User: Which surface of bacterial pyridoxamine 5'-phosphate oxidase is in play for this nanobody?

Target: MAKLTDAIKDLILNPVKEGAWTAQLGWIATVREDGAPNIGPKRSCRIYDDATLIWNENTAGEIMKDIERGSKVAIAFANWDKLDGYRFVGTAEVHKEGKYYDEAVEWAKGKMGAPKAAIVFHIEEVYTLKSGPNAGKRID

Starting nanobody: QVQLVETGGGLVQPGGSLRLSCTASGFTFSHYLVTWYRQAPGKQRELVAVIQVNVDYTNYTDSVRGRFTISRDNTKNMVYLQMNSLKPEDTAVYYCNVWDSNSWGQGTQVTVSS

Folding the sequences together gives this model.
Amino acid sequence: MAKLTDAIKDLILNPVKEGAWTAQLGWIATVREDGAPNIGPKRSCRIYDDATLIWNENTAGEIMKDIERGSKVAIAFANWDKLDGYRFVGTAEVHKEGKYYDEAVEWAKGKMGAPKAAIVFHIEEVYTLKSGPNAGKRID
Amino acid sequence: QVQLVETGGGLVQPGGSLRLSCTASGFTFSHYLVTWYRQAPGKQRELVAVIQVNVDYTNYTDSVRGRFTISRDNTKNMVYLQMNSLKPEDTAVYYCNVWDSNSWGQGTQVTVSS
Repeated sequence: MAKLTDAIKDLILNPVKEGAWTAQLGWIATVREDGAPNIGPKRSCRIYDDATLIWNENTAGEIMKDIERGSKVAIAFANWDKLDGYRFVGTAEVHKEGKYYDEAVEWAKGKMGAPKAAIVFHIEEVYTLKSGPNAGKRID
Repeated sequence: QVQLVETGGGLVQPGGSLRLSCTASGFTFSHYLVTWYRQAPGKQRELVAVIQVNVDYTNYTDSVRGRFTISRDNTKNMVYLQMNSLKPEDTAVYYCNVWDSNSWGQGTQVTVSS
């Protein structure tokens, strides 16, 4: 079972010494019905627990539709200044009620509008994107 | 709206200790990255310590590692910054915040001088 390490949490959470705190932007990739790739950023993509990422769906657009059809999902976080990043592969599910949805509603308070759904992503594979000889290798 | 209040600042001698408290209304700390920042006169606000309890994550800027401890009291929805072995360069206004919030409190002044 793939789990988030402290190093991965540091990259995603992006603690910086100076300036305003800025979380790493998560990029979500799915497969369309015709087999072509689809990709988009999700500002709310974040750590739910050691094996799970979550994001808010406010528009319920094409990424969500691909997931509802059963698309496999990849998620990447990358930091240009550190030349470092991670790619995750796994499955996702849509929640319009229940504990995950309630979490998404709570998270949105004071930040953005109420979500139409929460998407829960289960981490199955982890790849390093750190520049160097191991770039792109599986590390779980 | 998220409202954040910092308390516990004061004047202390070098080598002394203070414990700062951060309280919030409108949300529960456990699923948020909570940060302590500080700002000395004429400097940018800088990160001091972070905690996200639900993923067992803490981190510190290098200059305070080993001296400061960030923690949370689940029963009181409070986050603390225990500051030990204080130095004059720790003098600043200290702020707590939650990730992605545009709301800042007034902060609490910490002054370390002999």

Reply: The site spans helical residues around D10 and W107, a strand from R46 to Y48, and loops carrying L13 to A23, R43 and K109 to M112. All structures and binding outcomes here are computed, not measured. Numbering is sequential along each chain and follows no antibody scheme.

Each variant is compared with the reference, the best design so far. Initially that is the starting nanobody, which has no reliable pose, so its contacts are unknown.

User: What happens with F to L at position 27, Y to R at position 57 and D to N at position 100, one mutation in each of the binder's CDRs?

Reply: Predicted binding is reduced. This variant cannot be placed reliably either, so contacts offer no explanation.

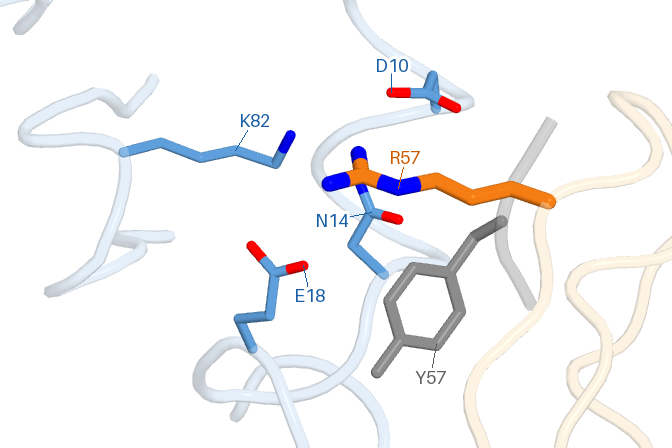
Y to R at position 57 near target D10, N14 and E18, with the old binder laid onto the new pose (old side chain gray, new orange, target blue). Dashes in these pictures mark polar contacts in a single prediction; some don't hold up in repeat predictions, and the text doesn't count them.

User: And Y to F at position 32, D to G at position 56 and W to Y at position 99?

Reply: Predicted binding is about unchanged, and the reference stays. A pose does emerge: binder F32 rests against target E106 and W107, binder Y99 also meets W107, and G56 makes no consistent contact. A defined pose alone need not mean tighter predicted binding.

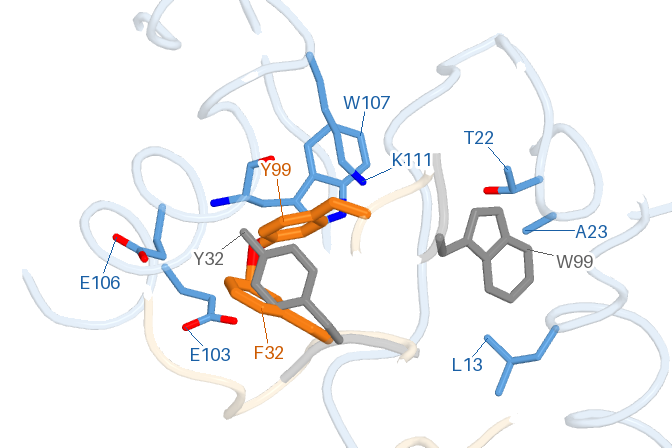
W to Y at position 99 and Y to F at position 32, with target T22, E106 and W107.

User: What about L to N at position 33 alone, in CDR1?

Reply: This is computed to be unfavorable. The position may prefer a hydrophobic side chain to a polar amide, though there is no dependable pose to support that inference.

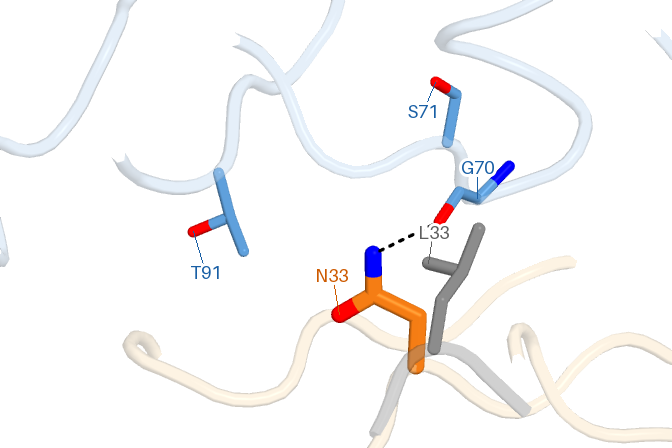
L to N at position 33, with the old binder laid onto the new pose and target G70, S71 and T91.

User: Suppose the binder takes Y to R at both positions 32 and 57?

Reply: It is predicted to bind more weakly. Aromatic rings give way to flexible, positively charged chains, but the placement remains uncertain and neither mutation can be singled out.

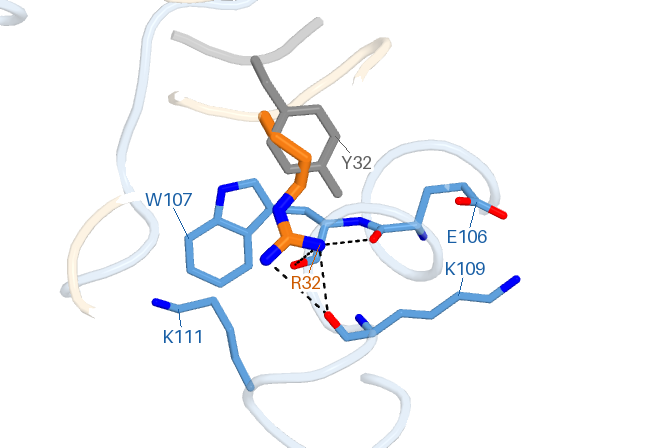
Y to R at position 32, with target E106, W107, K109 and K111.

User: How about F to Y at position 27, L to I at position 33 and N to R at position 59?

Reply: Predicted binding stays much the same, so these are not kept. Binder I33 lies against target L13 and W21, and binder R59 forms a salt bridge with target D10. Binder Y27 only grazes target E106, K109 and K111. These contacts do not explain the lack of gain.

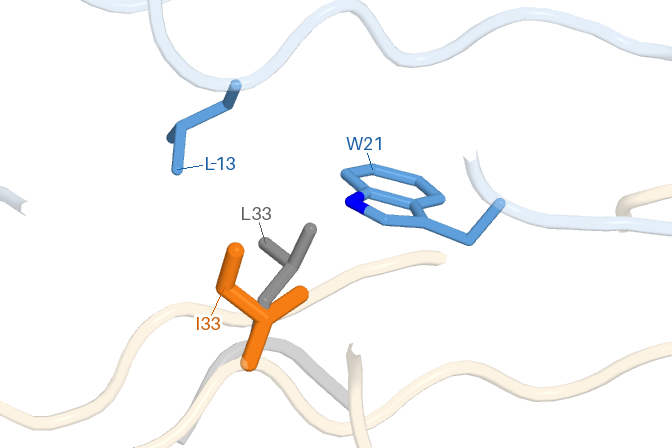
L to I at position 33, with target L13 and W21.

User: What does G to A at position 26 do?

Reply: Adding this methyl group to CDR1 leaves predicted binding essentially unchanged. The pose is still unresolved, and the starting design remains the reference.

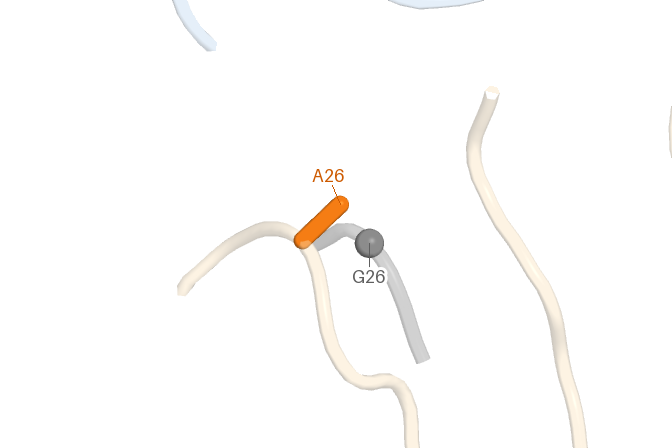
G to A at position 26, with no target residue close enough to draw.

User: And V to W at position 55, in CDR2?

Reply: That is predicted to weaken binding. The bulky indole may be hard to accommodate, but no trustworthy pose shows where it sits.

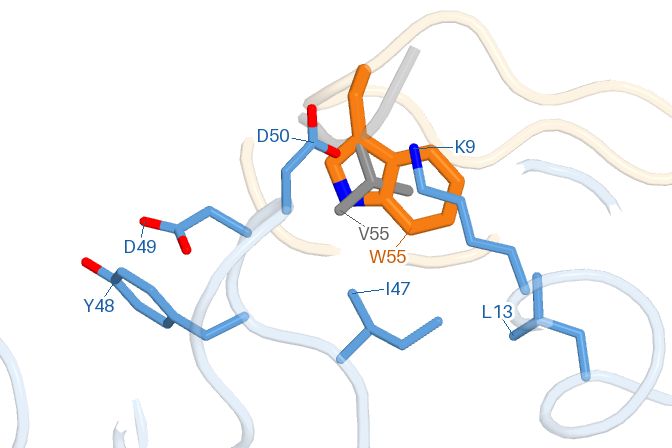
V to W at position 55, with target K9, L13, I47 and Y48.

User: What of F to Y at position 27 with W to F at position 99?

Reply: Predicted binding is improved, and this variant becomes the reference. Binder Y27 leans on target E106, while F99 in CDR3 settles against the target loop at W21, T22 and A23. A smaller ring may fit that loop more easily, although the credit belongs to the pair.

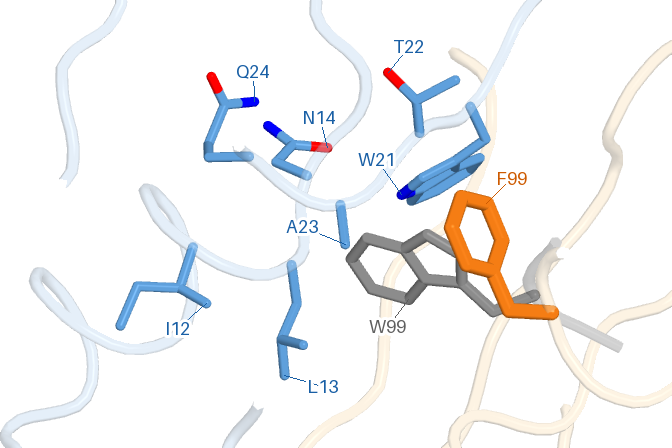
W to F at position 99, with target W21, T22 and A23.

User: From there, consider Y to G at position 32, Y to H at position 57 and F to Y at position 99. What do the old residues touch, and what follows?

Reply: Binder Y32 contacts target E106 and W107, hydrogen bonding to the latter's backbone. Binder Y57 lies along target K9, D10 and L13, with a hydrogen bond to D10, and F99 sits on the loop just described.

The variant is predicted to bind far more tightly and becomes the reference. The pose shifts. Binder G32 merely brushes target W107, and binder H57 keeps the D10 bond while contacting target D6, K9 and L13. Binder Y99 meets target E18 and W107, hydrogen bonds to the backbone of target R43, and bonds through its own backbone to target K111.

Elsewhere, binder V2 gains packing and a backbone-to-backbone hydrogen bond with target G110, and binder Y27 bonds to the W107 backbone. Hydrogen bonds from binder T28, N54 and V55 to target E106, Y48 and K9, respectively, disappear. Removing the ring at 32 may let other residues gather around W107, but no mutation is isolated.

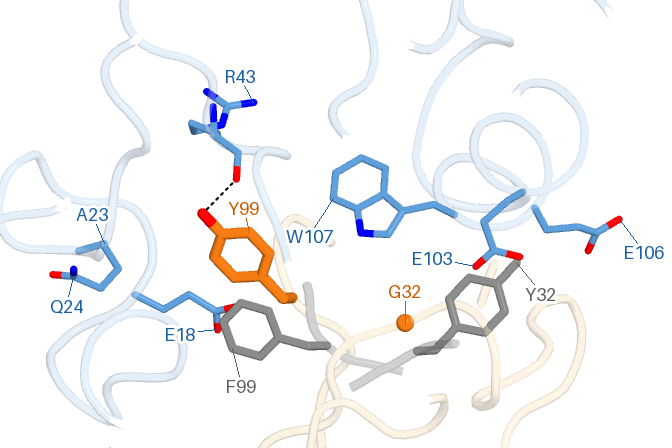
F to Y at position 99 and Y to G at position 32, with target E18, R43, E106 and W107.

User: What does L to I at position 33 do alone in this setting?

Reply: Binder L33 touches target L13 and R46. The mutation is predicted to strengthen binding and is carried forward. I33 keeps L13 and meets target W107 in place of R46. Binder framework residue L47 gains contact with target T22, while binder D100 loses its contact with W107.

Isoleucine branches closer to the backbone, which may suit the hydrophobic surface between L13 and W107. It brings no net gain in the earlier combination, so its value probably depends on the surrounding residues.

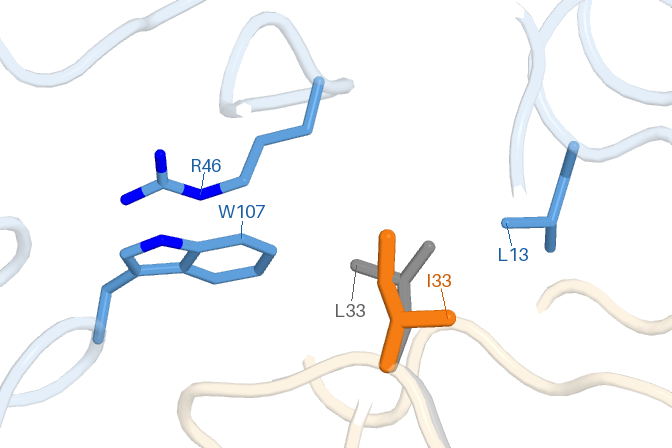
L to I at position 33, with target L13, R46 and W107.

User: What about H to K at position 31, N to F at position 54 and V to Y at position 98?

Reply: Binder H31 contacts target E103 and E106 and hydrogen bonds to E103. Binder N54 skims target I47, Y48 and E103, and binder V98 rests on target K111. Predicted binding is greatly reduced, and the pose becomes unreliable. Loss of the histidine's bond or crowding by the new rings could be responsible.

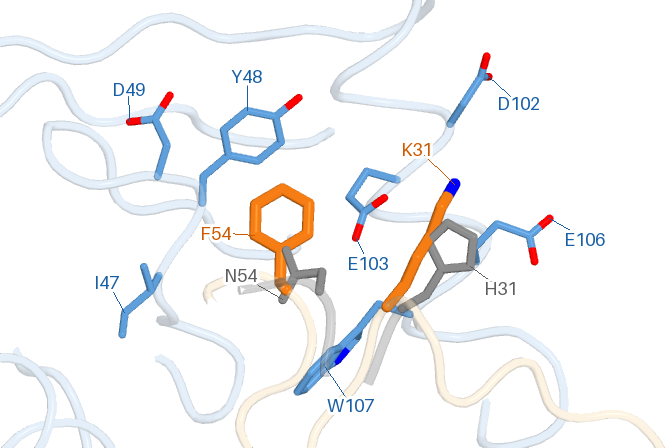
N to F at position 54 and H to K at position 31, laid onto the reference pose with target I47, Y48, E103 and E106.

User: And Y to F at position 27 with I to V at position 33?

Reply: Binder Y27 bonds to the target's W107 backbone and contacts W107, K109 and K111, while I33 spans target L13 and W107. The pair is computed to be unfavorable. F27 retains W107 and K111 but loses K109 and the hydrogen bond. V33 keeps its partners, though binder L47 leaves target T22. The missing hydroxyl, the smaller side chain at 33, or both may account for the drop.

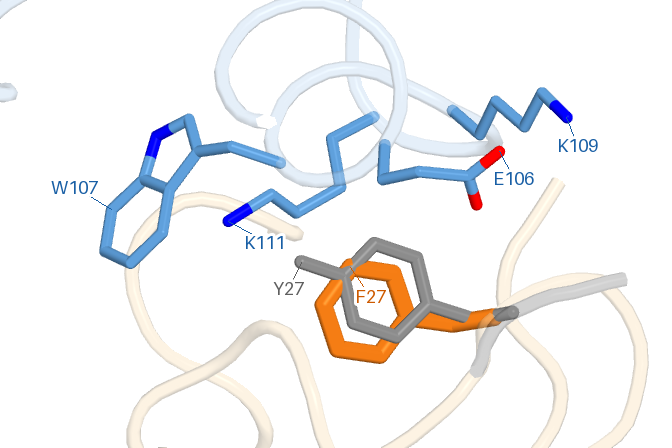
Y to F at position 27, with target W107, K109 and K111.

User: In CDR2, what comes of Q to M at position 52, H to Y at position 57 and N to M at position 59?

Reply: Binder Q52 touches target L13 and I47 and hydrogen bonds to the I47 backbone. Binder H57 bonds to target D10, and binder N59 to the backbone of target D10 and L13 while touching P15. The variant is predicted to bind much more weakly, with no settled pose. Methionine cannot donate hydrogen bonds as those amides do, a plausible cause, though the larger ring at 57 may contribute.

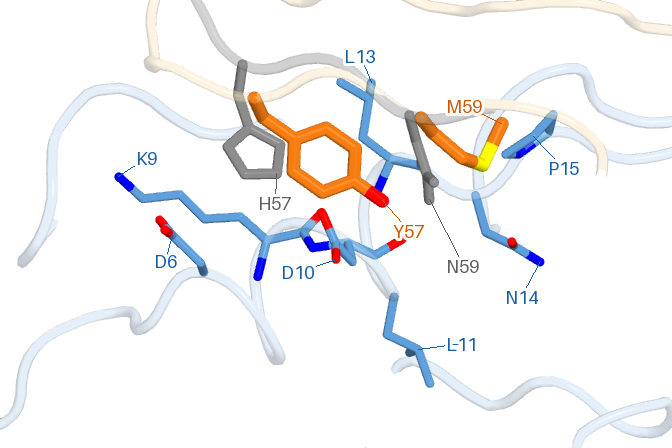
H to Y at position 57 and N to M at position 59, laid onto the reference pose with target D10, L13 and P15.

User: How about Y to D at position 27, N to F at position 54 and D to Q at position 100?

Reply: Binder Y27 sits against target W107, K109 and K111, and binder N54 makes only glancing contact. Binder D100 forms a salt bridge with target R43 and touches M112. Predicted binding falls sharply, and no clear placement remains. Losing both the ring and the salt bridge is probably costly, but the effects cannot be separated.

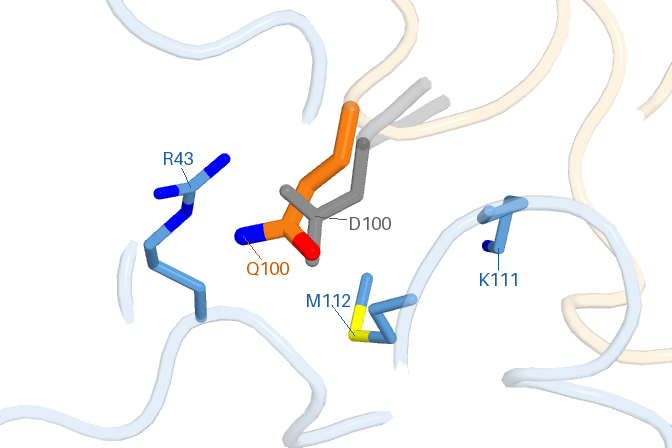
D to Q at position 100, laid onto the reference pose with target R43, K111 and M112.

User: What if N to T at position 54, at that glancing contact, accompanies D to Y at position 100, at the salt bridge?

Reply: The combination is computed to be strongly unfavorable. Without a credible pose, the new contacts are unknown, though the lost negative charge is one candidate cause.

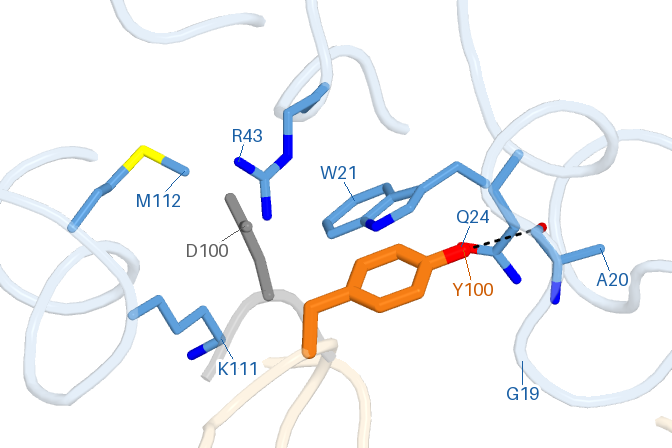
D to Y at position 100, with target W21, R43, K111 and M112.

User: And D to Y at position 100 alone, replacing only the partner of target R43?

Reply: Predicted binding is reduced. Binder Y100 lies against target R43, W107 and M112, but the salt bridge is gone. Binder I33 also loses target W107, and binder L47 loses target T22. Aromatic packing apparently cannot replace the charge pairing. The larger drop with T54 included suggests that position 54 matters despite its light contact.

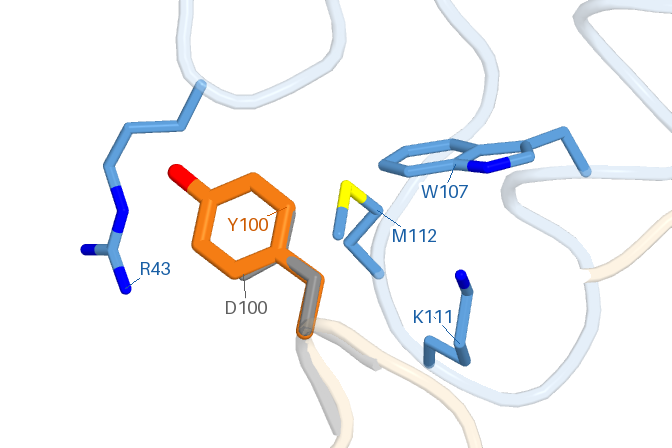
D to Y at position 100, with target R43, W107 and M112.

User: What about Q to R at position 52, where the glutamine bonds to the backbone of target I47?

Reply: This is predicted to weaken binding greatly, leaving the pose uncertain. The spot beside target L13 and I47 seems to suit a neutral amide, consistent with the methionine-containing variant. Arginine is longer, and its charge may be unwelcome near target R46.

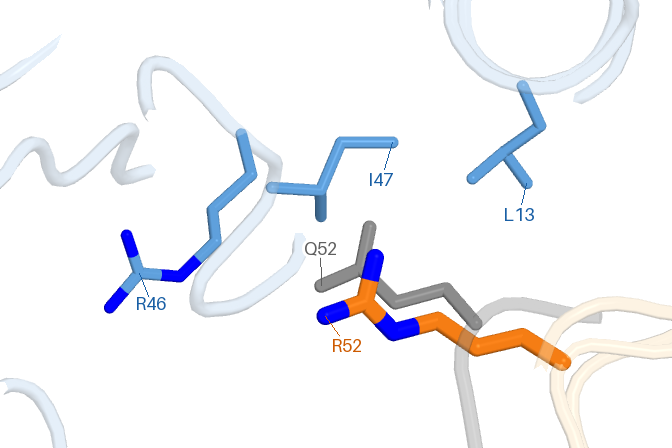
Q to R at position 52, with target L13, R46 and I47.

User: Which design comes out best overall?

Reply: The one carrying F to Y at position 27, Y to G at position 32, L to I at position 33, Y to H at position 57 and W to Y at position 99. It is predicted to bind far more tightly than the start, with a confidently modelled interface.

Final nanobody: QVQLVETGGGLVQPGGSLRLSCTASGYTFSHGIVTWYRQAPGKQRELVAVIQVNVDHTNYTDSVRGRFTISRDNTKNMVYLQMNSLKPEDTAVYYCNVYDSNSWGQGTQVTVSS

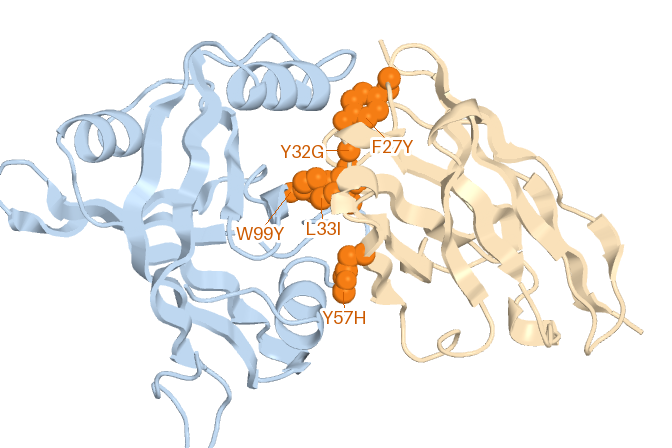
The whole final complex, target pale blue and binder pale orange, with side chains that differ from the start as orange spheres.

User: What does this target want from a binder?

Reply: The predictions favor surrounding target W107 with binder tyrosines at 27 and 99, which combine ring packing with hydrogen bonds to the target backbone, and an isoleucine at 33 that also reaches target L13. Glycine at 32 accompanies this arrangement, though its own contribution is unproven.

They also favor matched polar groups on the binder: D100 for target R43, H31 for E103, H57 for D10, and the amides Q52 and N59 for exposed backbone. Binder Y37, L47 and V50 add packing across target L13, P15, V16 and T22.

The clearest things to avoid, by these predictions, are arginine at 52 and trading the acid at 100 for tyrosine, along with asparagine at 33 and tryptophan at 55 in the starting design. Combined mutations also argue, less directly, against removing the hydroxyl at 27 or replacing the asparagines at 54 and 59.